Client: How can a nanobody grip a site where exposed strand backbone and greasy side chains lie among charges of both signs? The target is trigger factor from Rhodobacterales.

Target sequence: MRVLTDFEGAWQFEREITHADGTVARARGMAQFTPDNDGLAYRETGEIDVNGQVLTFERAYQWQADLSVHFDDGRYFHAVPPNGGQATHFCDPDTYVVTYDFVGWPTWIAKWAVSGPKKDYVMQTRYSPVSA

Starting nanobody: EVQLVESGGGLVQPGGSLRLSCAASGFTFSNYDMSWVRQAPGKGLEWVSYIDFAGSLKNYADSVKGRFTISRDNSKNTLYLQMNSLRAEDTASYYCARNKGSPFSHDVWGQGTLVTVSS

Predicted starting complex, target first:
């Protein structure tokens, strides 16, 4: 059973994104959960390879003590199941199904299956702690 | 009518900074991902940066990483590009674009604002 403080600190990650048209992008980078009021600010940076073109990216979310996750503009996204599993979020008109796997903790997996008229992809991220 | 109107372009010296704005109207701005795309004189389009609807995901072309910052203010229906450490090769018309489907697919474009980096 995960609690918010389990995530605090630095993580390295590897990511694969598969789009509906069959395009596959691979990314790697670093993520940091840092204290922010009574929650954790999540920030990641990395590089992604899209058909041989290398881009940089950053992502930011807010994780709260109840394991709710919010977008950077404050809108609710989903709640992380403490024992892992699936959470569904409707972000009109797209649907996000987010799955967490904590079985190999402190290595963990987050999978996003996003479908709808604006977005259609599957993203899987494997996180490992950096402090070792 | 769906509109994107860029502003903030001009002449700037190398090493200087400039902030571009894009005013959006005619659609629910906070539900759409957005991009900046540029075109140097006599060249093709070059994608510069992308930001998702909430500002949670940002992507940058390798040529601008560490120097340009994309941002948005959903309460003001405005997209921004902060350009620092400008170089002569950044000279281009900069276009605000609304994404559809992917970071590289766009269905609405602004008219552009010219940035000239010259000593």
């Amino acid at each position: 059973m995960r609690v918010l403080t389990d995530f605090e600190g630095a993580w390295q990650f590897e990511r694969e994104i598969t789009h509906a048209d069959g395009t596959v992008a691979r990314a790697r980078g670093m993520a940091q959960f840092t204290p922010d009021n009574d929650g954790l600010a999540y920030r990641e940076t990395g590089e992604i390879d899209v058909n041989g073109q290398v881009l940089t990216f950053e992502r930011a979310y807010q994780w709260q003590a109840d394991l709710s996750v919010h977008f950077d503009d404050g809108r609710y996204f989903h709640a992380v199941p403490p024992n892992g599993g699936q959470a569904t979020h409707f972000c009109d008109p797209d649907t996000y199904v987010v799955t967490y796997d904590f079985v190999g903790w402190p290595t963990w997996i987050a999978k996003w299956a996003v479908s709808g008229p604006k977005k259609d992809y599957v993203m899987q991220t494997r996180y490992s702690p950096v402090s070792a | 009518e769906v509109q994107l109107v860029e502003s903030g372009g001009g002449l700037v010296q190398p090493g200087g900074s400039l902030r571009l704005s894009c005013a959006a109207s005619g659609f629910t701005f906070s539900n759409y991902d957005m991009s900046w795309v540029r075109q140097a004189p006599g060249k093709g389009l070059e994608w510069v940066s992308y930001i998702d609807f909430a500002g949670s995901l940002k992507n940058y072309a390798d040529s601008v990483k560490g120097r340009f910052t994309i941002s948005r203010d959903n309460s003001k229906n405005t997209l921004y590009l902060q350009m620092n450490s400008l170089r002569a090769e950044d000279t281009a018309s900069y276009y605000c674009a609304r994404n559809k489907g992917s970071p590289f697919s766009h269905d609405v474009w602004g008219q552009g604002t010219l940035v000239t980096v010259s000593s």

Consultant: It has to satisfy hydrogen bonds, shape and charge together. Every structure and binding outcome here is computed, not measured. Numbering runs sequentially along each chain, with no antibody scheme. Replacements are always in the nanobody, and each variant is compared with the template, the best design so far.

Client: F53 in CDR2 rests against the target's F71, R75 and C91. Is predicted binding stronger or weaker with F53I?

Consultant: Much weaker. Isoleucine finds no lasting contact, the nanobody shifts, and hydrogen bonds to the target's R75, K118 and D73 disappear. The flat ring probably seats the loop.

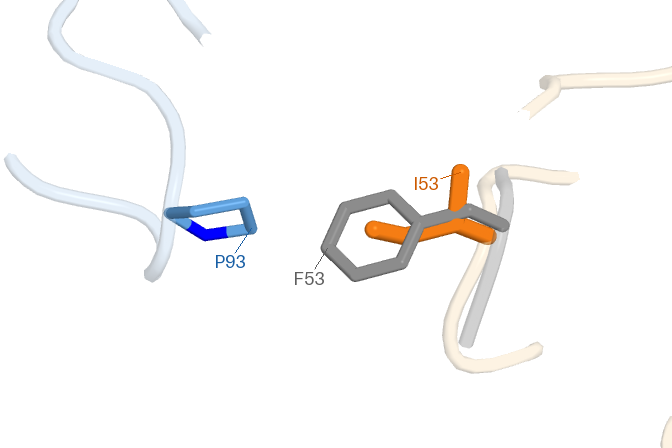
F53I near target P93, with the old binder laid onto the new pose; old side chains are gray, new ones orange and target residues blue. These views use one predicted model apiece and draw its polar contacts as dashes; the discussion ignores those that don't recur across predictions.

Client: In CDR3, S102 grazes the target's K118 and S105 has no partner. Briefly, what is the forecast for S102G+S105V?

Consultant: Essentially no effect. Neither new residue engages the target, suggesting these serines contribute little.

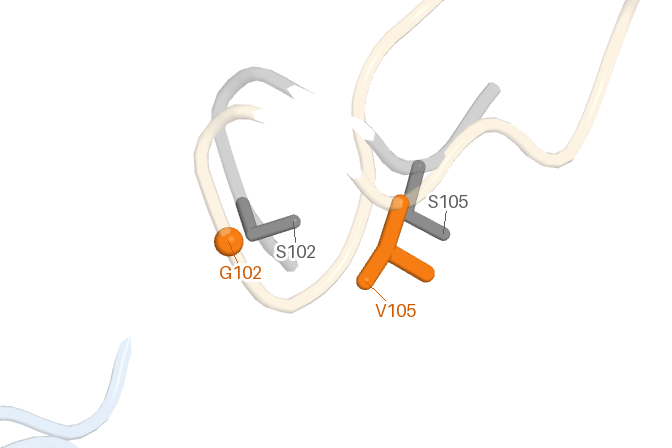
S102G+S105V, with no target residue close enough to draw.

Client: D33 in CDR1 forms a salt bridge with the target's K119. S56 in CDR2 hydrogen-bonds to the target backbone at A60 and D72 and lies against Y61. Is D33E+S56N expected to increase affinity?

Consultant: No, a large decrease is expected, with no reliable placement of the nanobody. Both side chains grow, which may disturb closely spaced bonds, but either could be responsible.

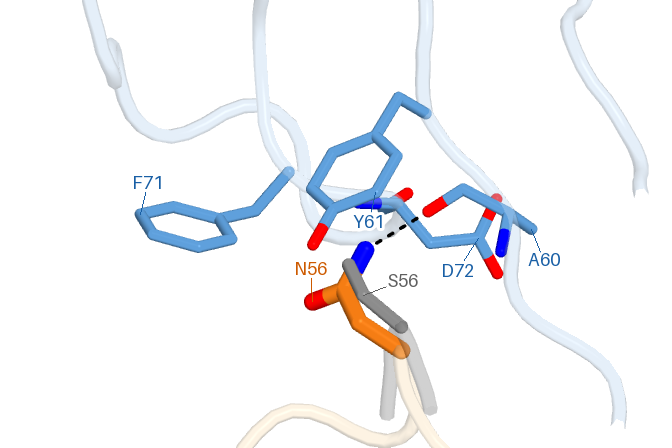
S56N with target A60, Y61, F71 and D72.

Client: What does S56W alone, at that same serine, do to the complex's predicted strength?

Consultant: It weakens it greatly, again leaving the pose uncertain. An indole probably cannot fit where the small hydroxyl sits.

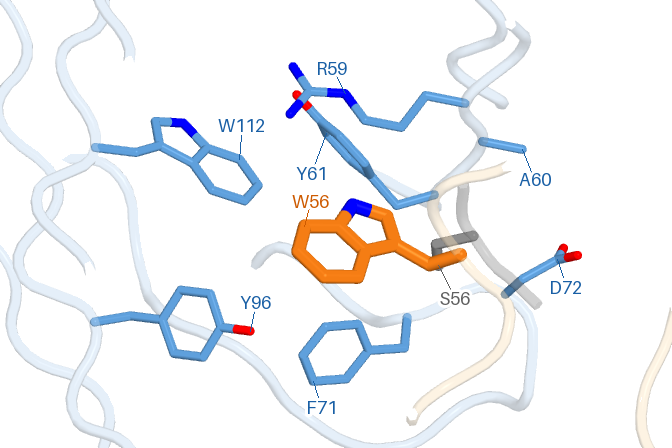
S56W with target A60, Y61, F71 and D72.

Client: A54 in CDR2 touches the target's F71 and bonds backbone to backbone with D73, while H106 in CDR3 has no partner. Is A54G+H106P tolerated without predicted loss of affinity?

Consultant: No, much is lost. Glycine keeps the bond but loses F71, proline touches nothing, and new contacts elsewhere with the target's V50, Q53 and F57 do not compensate. The missing methyl or a distorted CDR3 could be the cause.

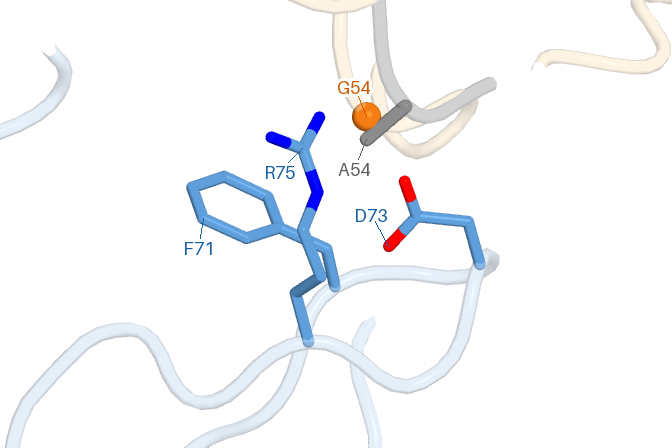
A54G with target F71, D73 and R75.

Client: Back to S102, at the edge of the target's K118. Is modelled binding stronger or weaker with S102N?

Consultant: Neither; about equal. Asparagine only brushes the target's H19 and D21, as befits a peripheral position.

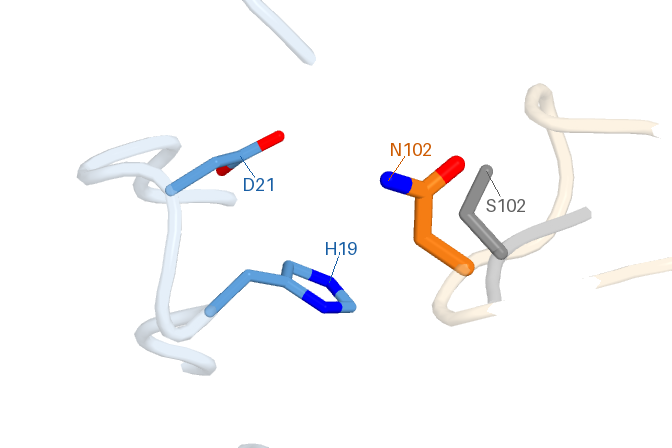
S102N with target H19 and D21.

Client: N31 in CDR1 hydrogen-bonds through its backbone to the target's K118. In brief, N31S and predicted binding?

Consultant: No real effect. Serine keeps that bond, which needs no particular side chain.

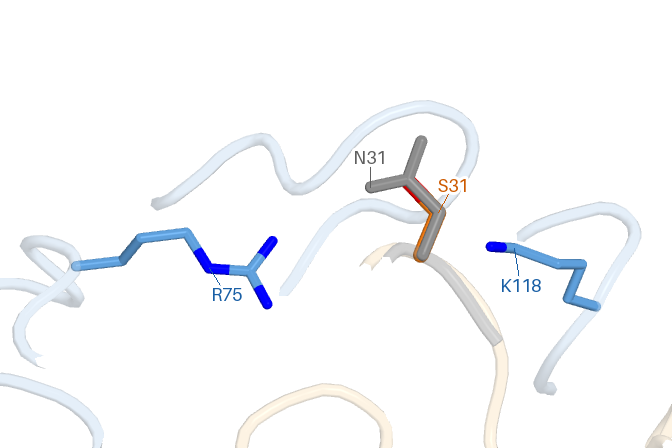
N31S with target R75 and K118.

Client: S56 bonds to the target's A60 and D72, and neighboring L57 leans on its R59. Should we expect S56T+L57I to raise affinity?

Consultant: No, expect a steep fall, and no dependable pose emerges. Two side chains branching next to the backbone may crowd this stretch, though their effects cannot be separated.

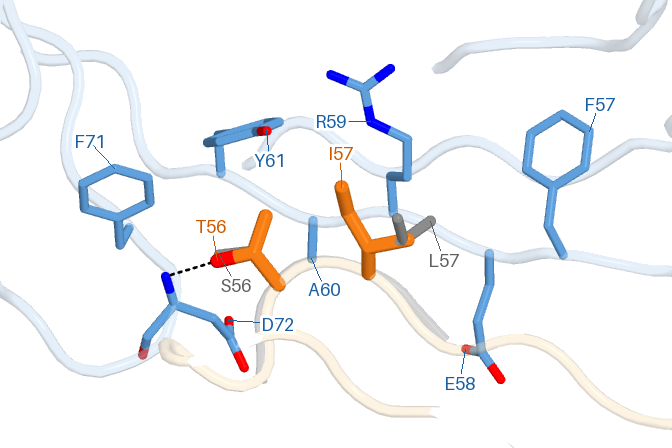
S56T+L57I with target R59, A60, Y61 and D72.

Client: Y32 in CDR1 lies against the target's K118. What does Y32W do to the modelled complex?

Consultant: It strengthens it, so this variant becomes the template. Tryptophan meets the same lysine, and its broader ring plausibly covers the hydrocarbon chain and positive charge better.

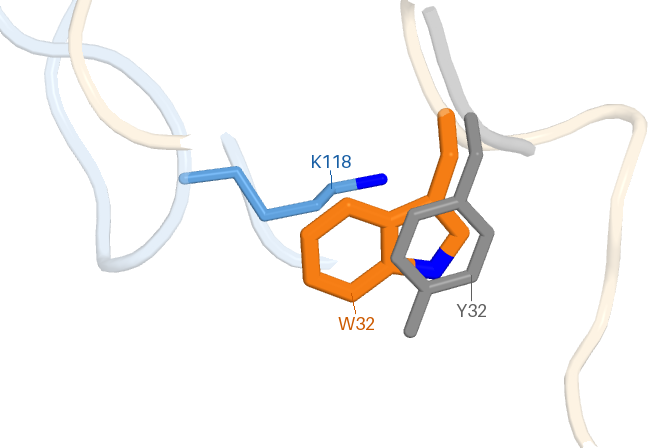
Y32W with target K118.

Client: In this template N31 bonds to the target's R75 as well as K118, and D33 pairs with K119. Do the predictions tolerate N31E+D33Q?

Consultant: No, predicted affinity drops. Glutamate gains a salt bridge to K118 but gives up N31's hydrogen bonds, and glutamine merely touches K119. Losing the original ion pair may matter, although neither replacement is isolated.

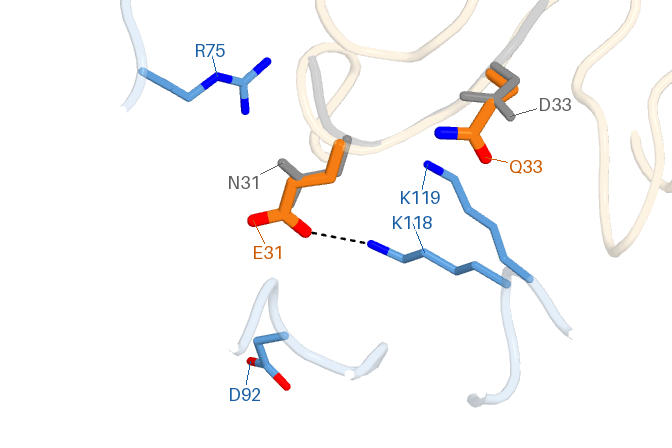
N31E+D33Q with target R75, D92, K118 and K119.

Client: L57 leans on the target's R59. Stronger or weaker predicted binding for L57D?

Consultant: Stronger, and it joins Y32W in the template. Aspartate still lies against R59. No salt bridge appears, but a negative charge beside arginine probably helps.

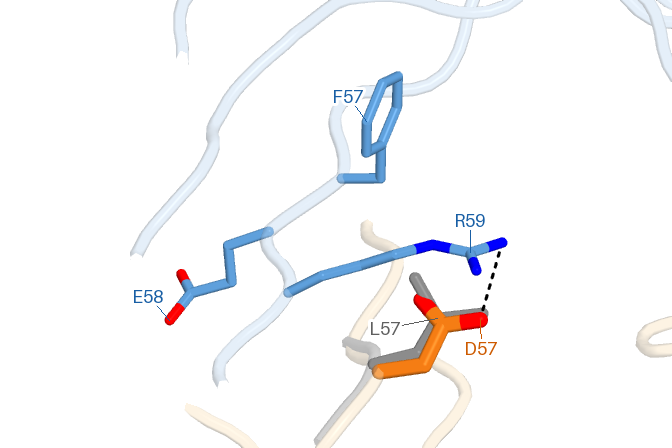
L57D with target F57, E58 and R59.

Client: S56 still bridges the target backbone at A60 and D72. Briefly, the outlook for S56D?

Consultant: It badly impairs predicted binding. Aspartate keeps bonds to both and presses on the target's F71, while the nanobody's F53 loses its hydrogen bond to R75. Extra bulk and a charge near D72 are likely costs.

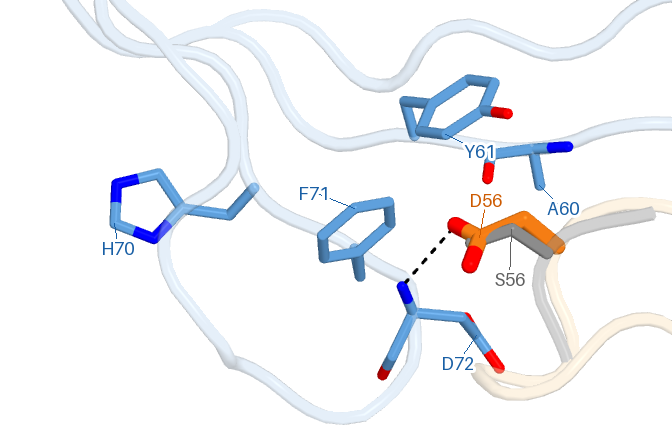
S56D with target A60, Y61, F71 and D72.

Client: Is the opposite charge at that serine, S56R, expected to increase affinity?

Consultant: No, a decrease is expected. The nanobody binds in a different pose, with arginine just skimming the target's D92 and P93. Size seems a problem whichever the charge.

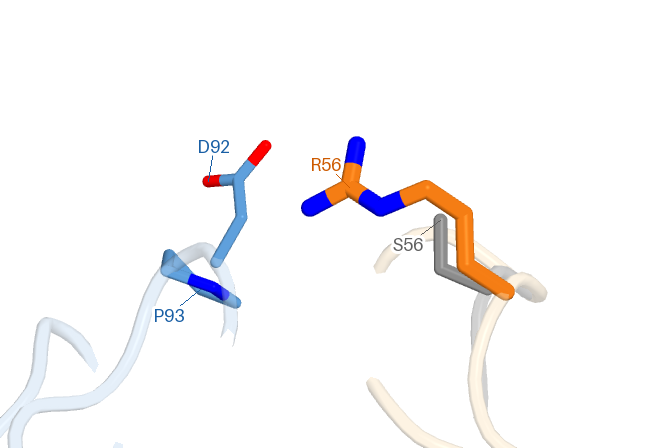
S56R near target D92 and P93, with the old binder laid onto the new pose.

Client: F53 contacts the target's F71, R75 and C91. What does F53L do to computed binding strength?

Consultant: It weakens it. Leucine keeps C91 and the backbone bond to R75, but no longer nestles against F71 or R75. Like isoleucine, it apparently cannot stand in for the ring.

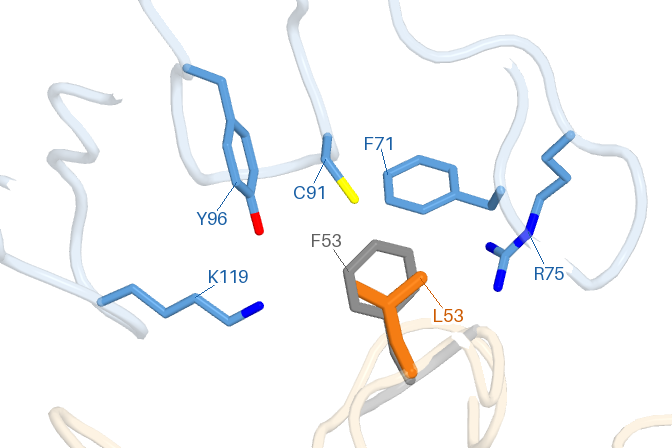
F53L with target F71, R75 and C91.

Client: N31 bonds to the target's R75 and K118, while P103 in CDR3 makes no lasting contact. Is N31K+P103L tolerated?

Consultant: Yes, and predicted affinity even improves, so both enter the template. Lysine trades the R75 bond for a salt bridge with the target's D92 and keeps the backbone bond to K118. Leucine lightly touches the target's L55. The ion pair is an appealing explanation, but the credit belongs to the two together.

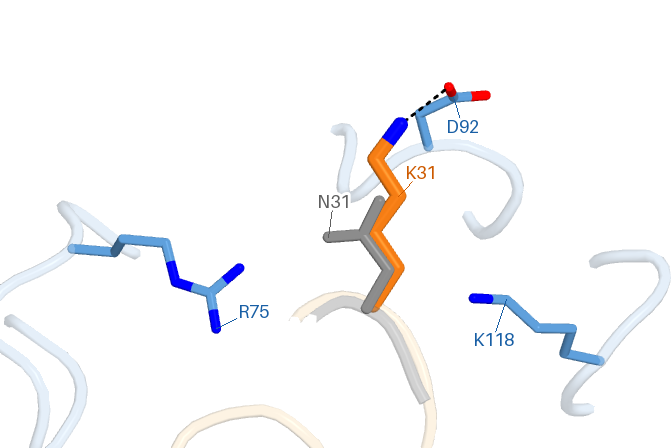
N31K with target R75, D92 and K118.

Client: G55 in CDR2 grazes the target's D72, and D57 lies against its R59. Is G55M+D57F predicted to bind more strongly or more weakly?

Consultant: Far more weakly. Methionine reaches the target's D73, and the new phenylalanine touches the target's F57 and R59. Those contacts may not repay losing glycine's backbone freedom or aspartate's charge.

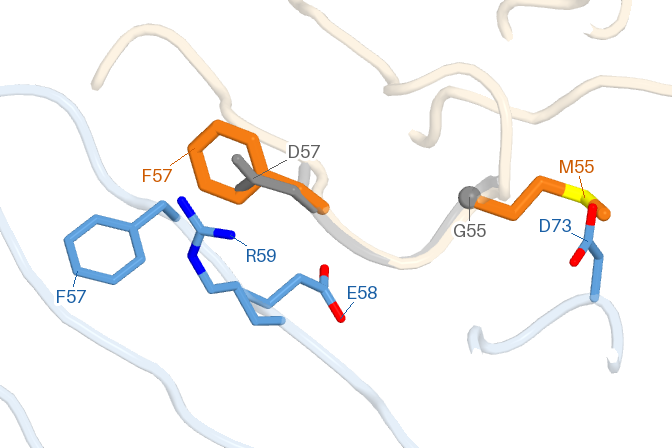
G55M+D57F with target F57, R59 and D73.

Client: S56 holds the target's A60 and D72, and L103 brushes its L55. In short, S56T+L103K and modelled binding?

Consultant: Severely impaired. Threonine keeps bonds to both partners and adds contact with the target's F71, but the nanobody's A54 loses its bond to D73, and lysine finds no partner. Crowding by one methyl would fit the other S56 variants, though L103K may contribute.

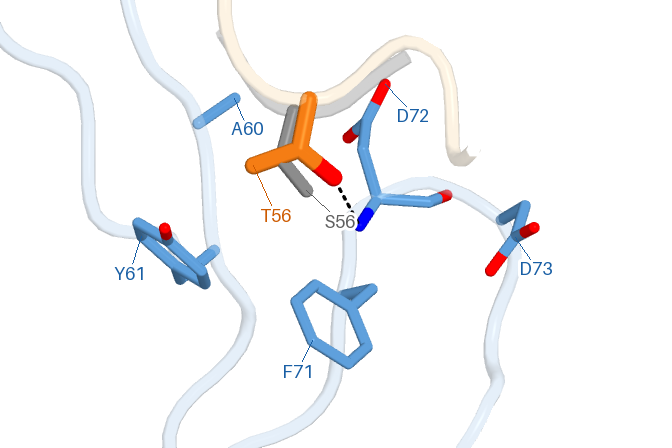
S56T with target A60, Y61, F71, D72 and D73.

Client: A54 touches the target's F71 and bonds to its D73 backbone. Is A54M expected to increase affinity?

Consultant: No, a large decrease is expected. Methionine lies against F71 and R75, but the D73 bond goes, the nanobody's F53 loses its packing with F71 and R75, and its S30 loses a bond to R75. The longer chain seems to displace the ring.

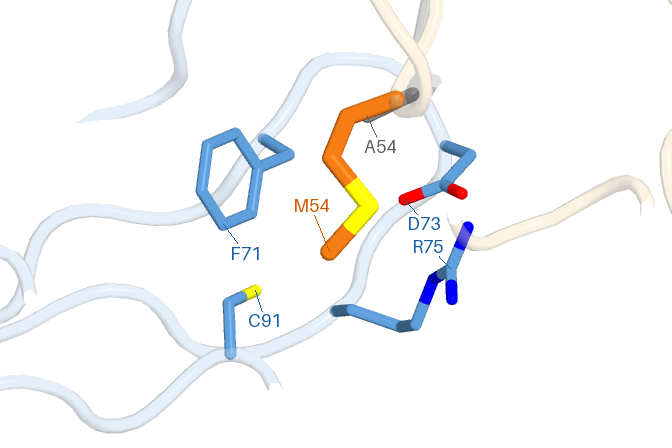
A54M with target F71, D73, R75 and C91.

Client: Which design comes out best overall?

Consultant: The one carrying N31K+Y32W+L57D+P103L. It is predicted to bind far better than the start, with a confidently modelled interface.

Final nanobody: EVQLVESGGGLVQPGGSLRLSCAASGFTFSKWDMSWVRQAPGKGLEWVSYIDFAGSDKNYADSVKGRFTISRDNSKNTLYLQMNSLRAEDTASYYCARNKGSLFSHDVWGQGTLVTVSS

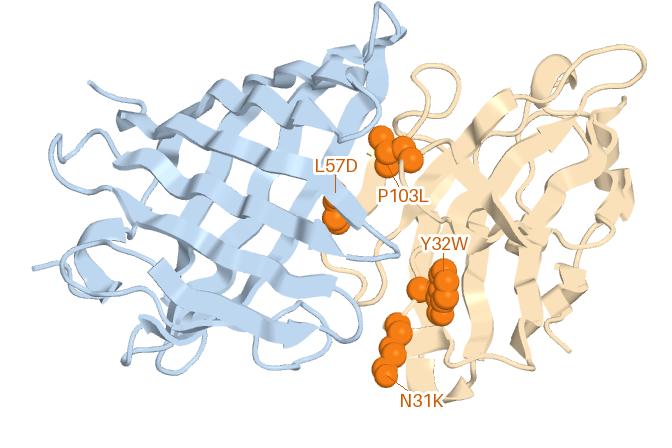
The final complex, with the target pale blue, the binder pale orange and side chains that differ from the start as orange spheres.

Client: So what does this target want from a binder?

Consultant: The predictions favor a closely fitted CDR2. Keep aromatic F53 against the target's F71, R75 and C91, small A54 beside it, and serine at 56, where every larger residue fares worse, alone or in combination. Preserve the backbone pairing of the nanobody's S56, K58 and Y60 with the target's A60, E58 and T56.

Around that core, they favor aspartate at 57 beside the target's R59, tryptophan at 32 against its K118, and lysine at 31 reaching its D92, together with leucine at 103. The modelled interface also retains salt bridges from the nanobody's D33 and K65 to the target's K119 and E47, with its W47 and F104 covering the target's L55. Positions 102 and 105 appear forgiving.

Avoid aliphatic substitutes at 53 and added bulk from 54 through 56, where extra contacts repeatedly accompany weaker predicted binding.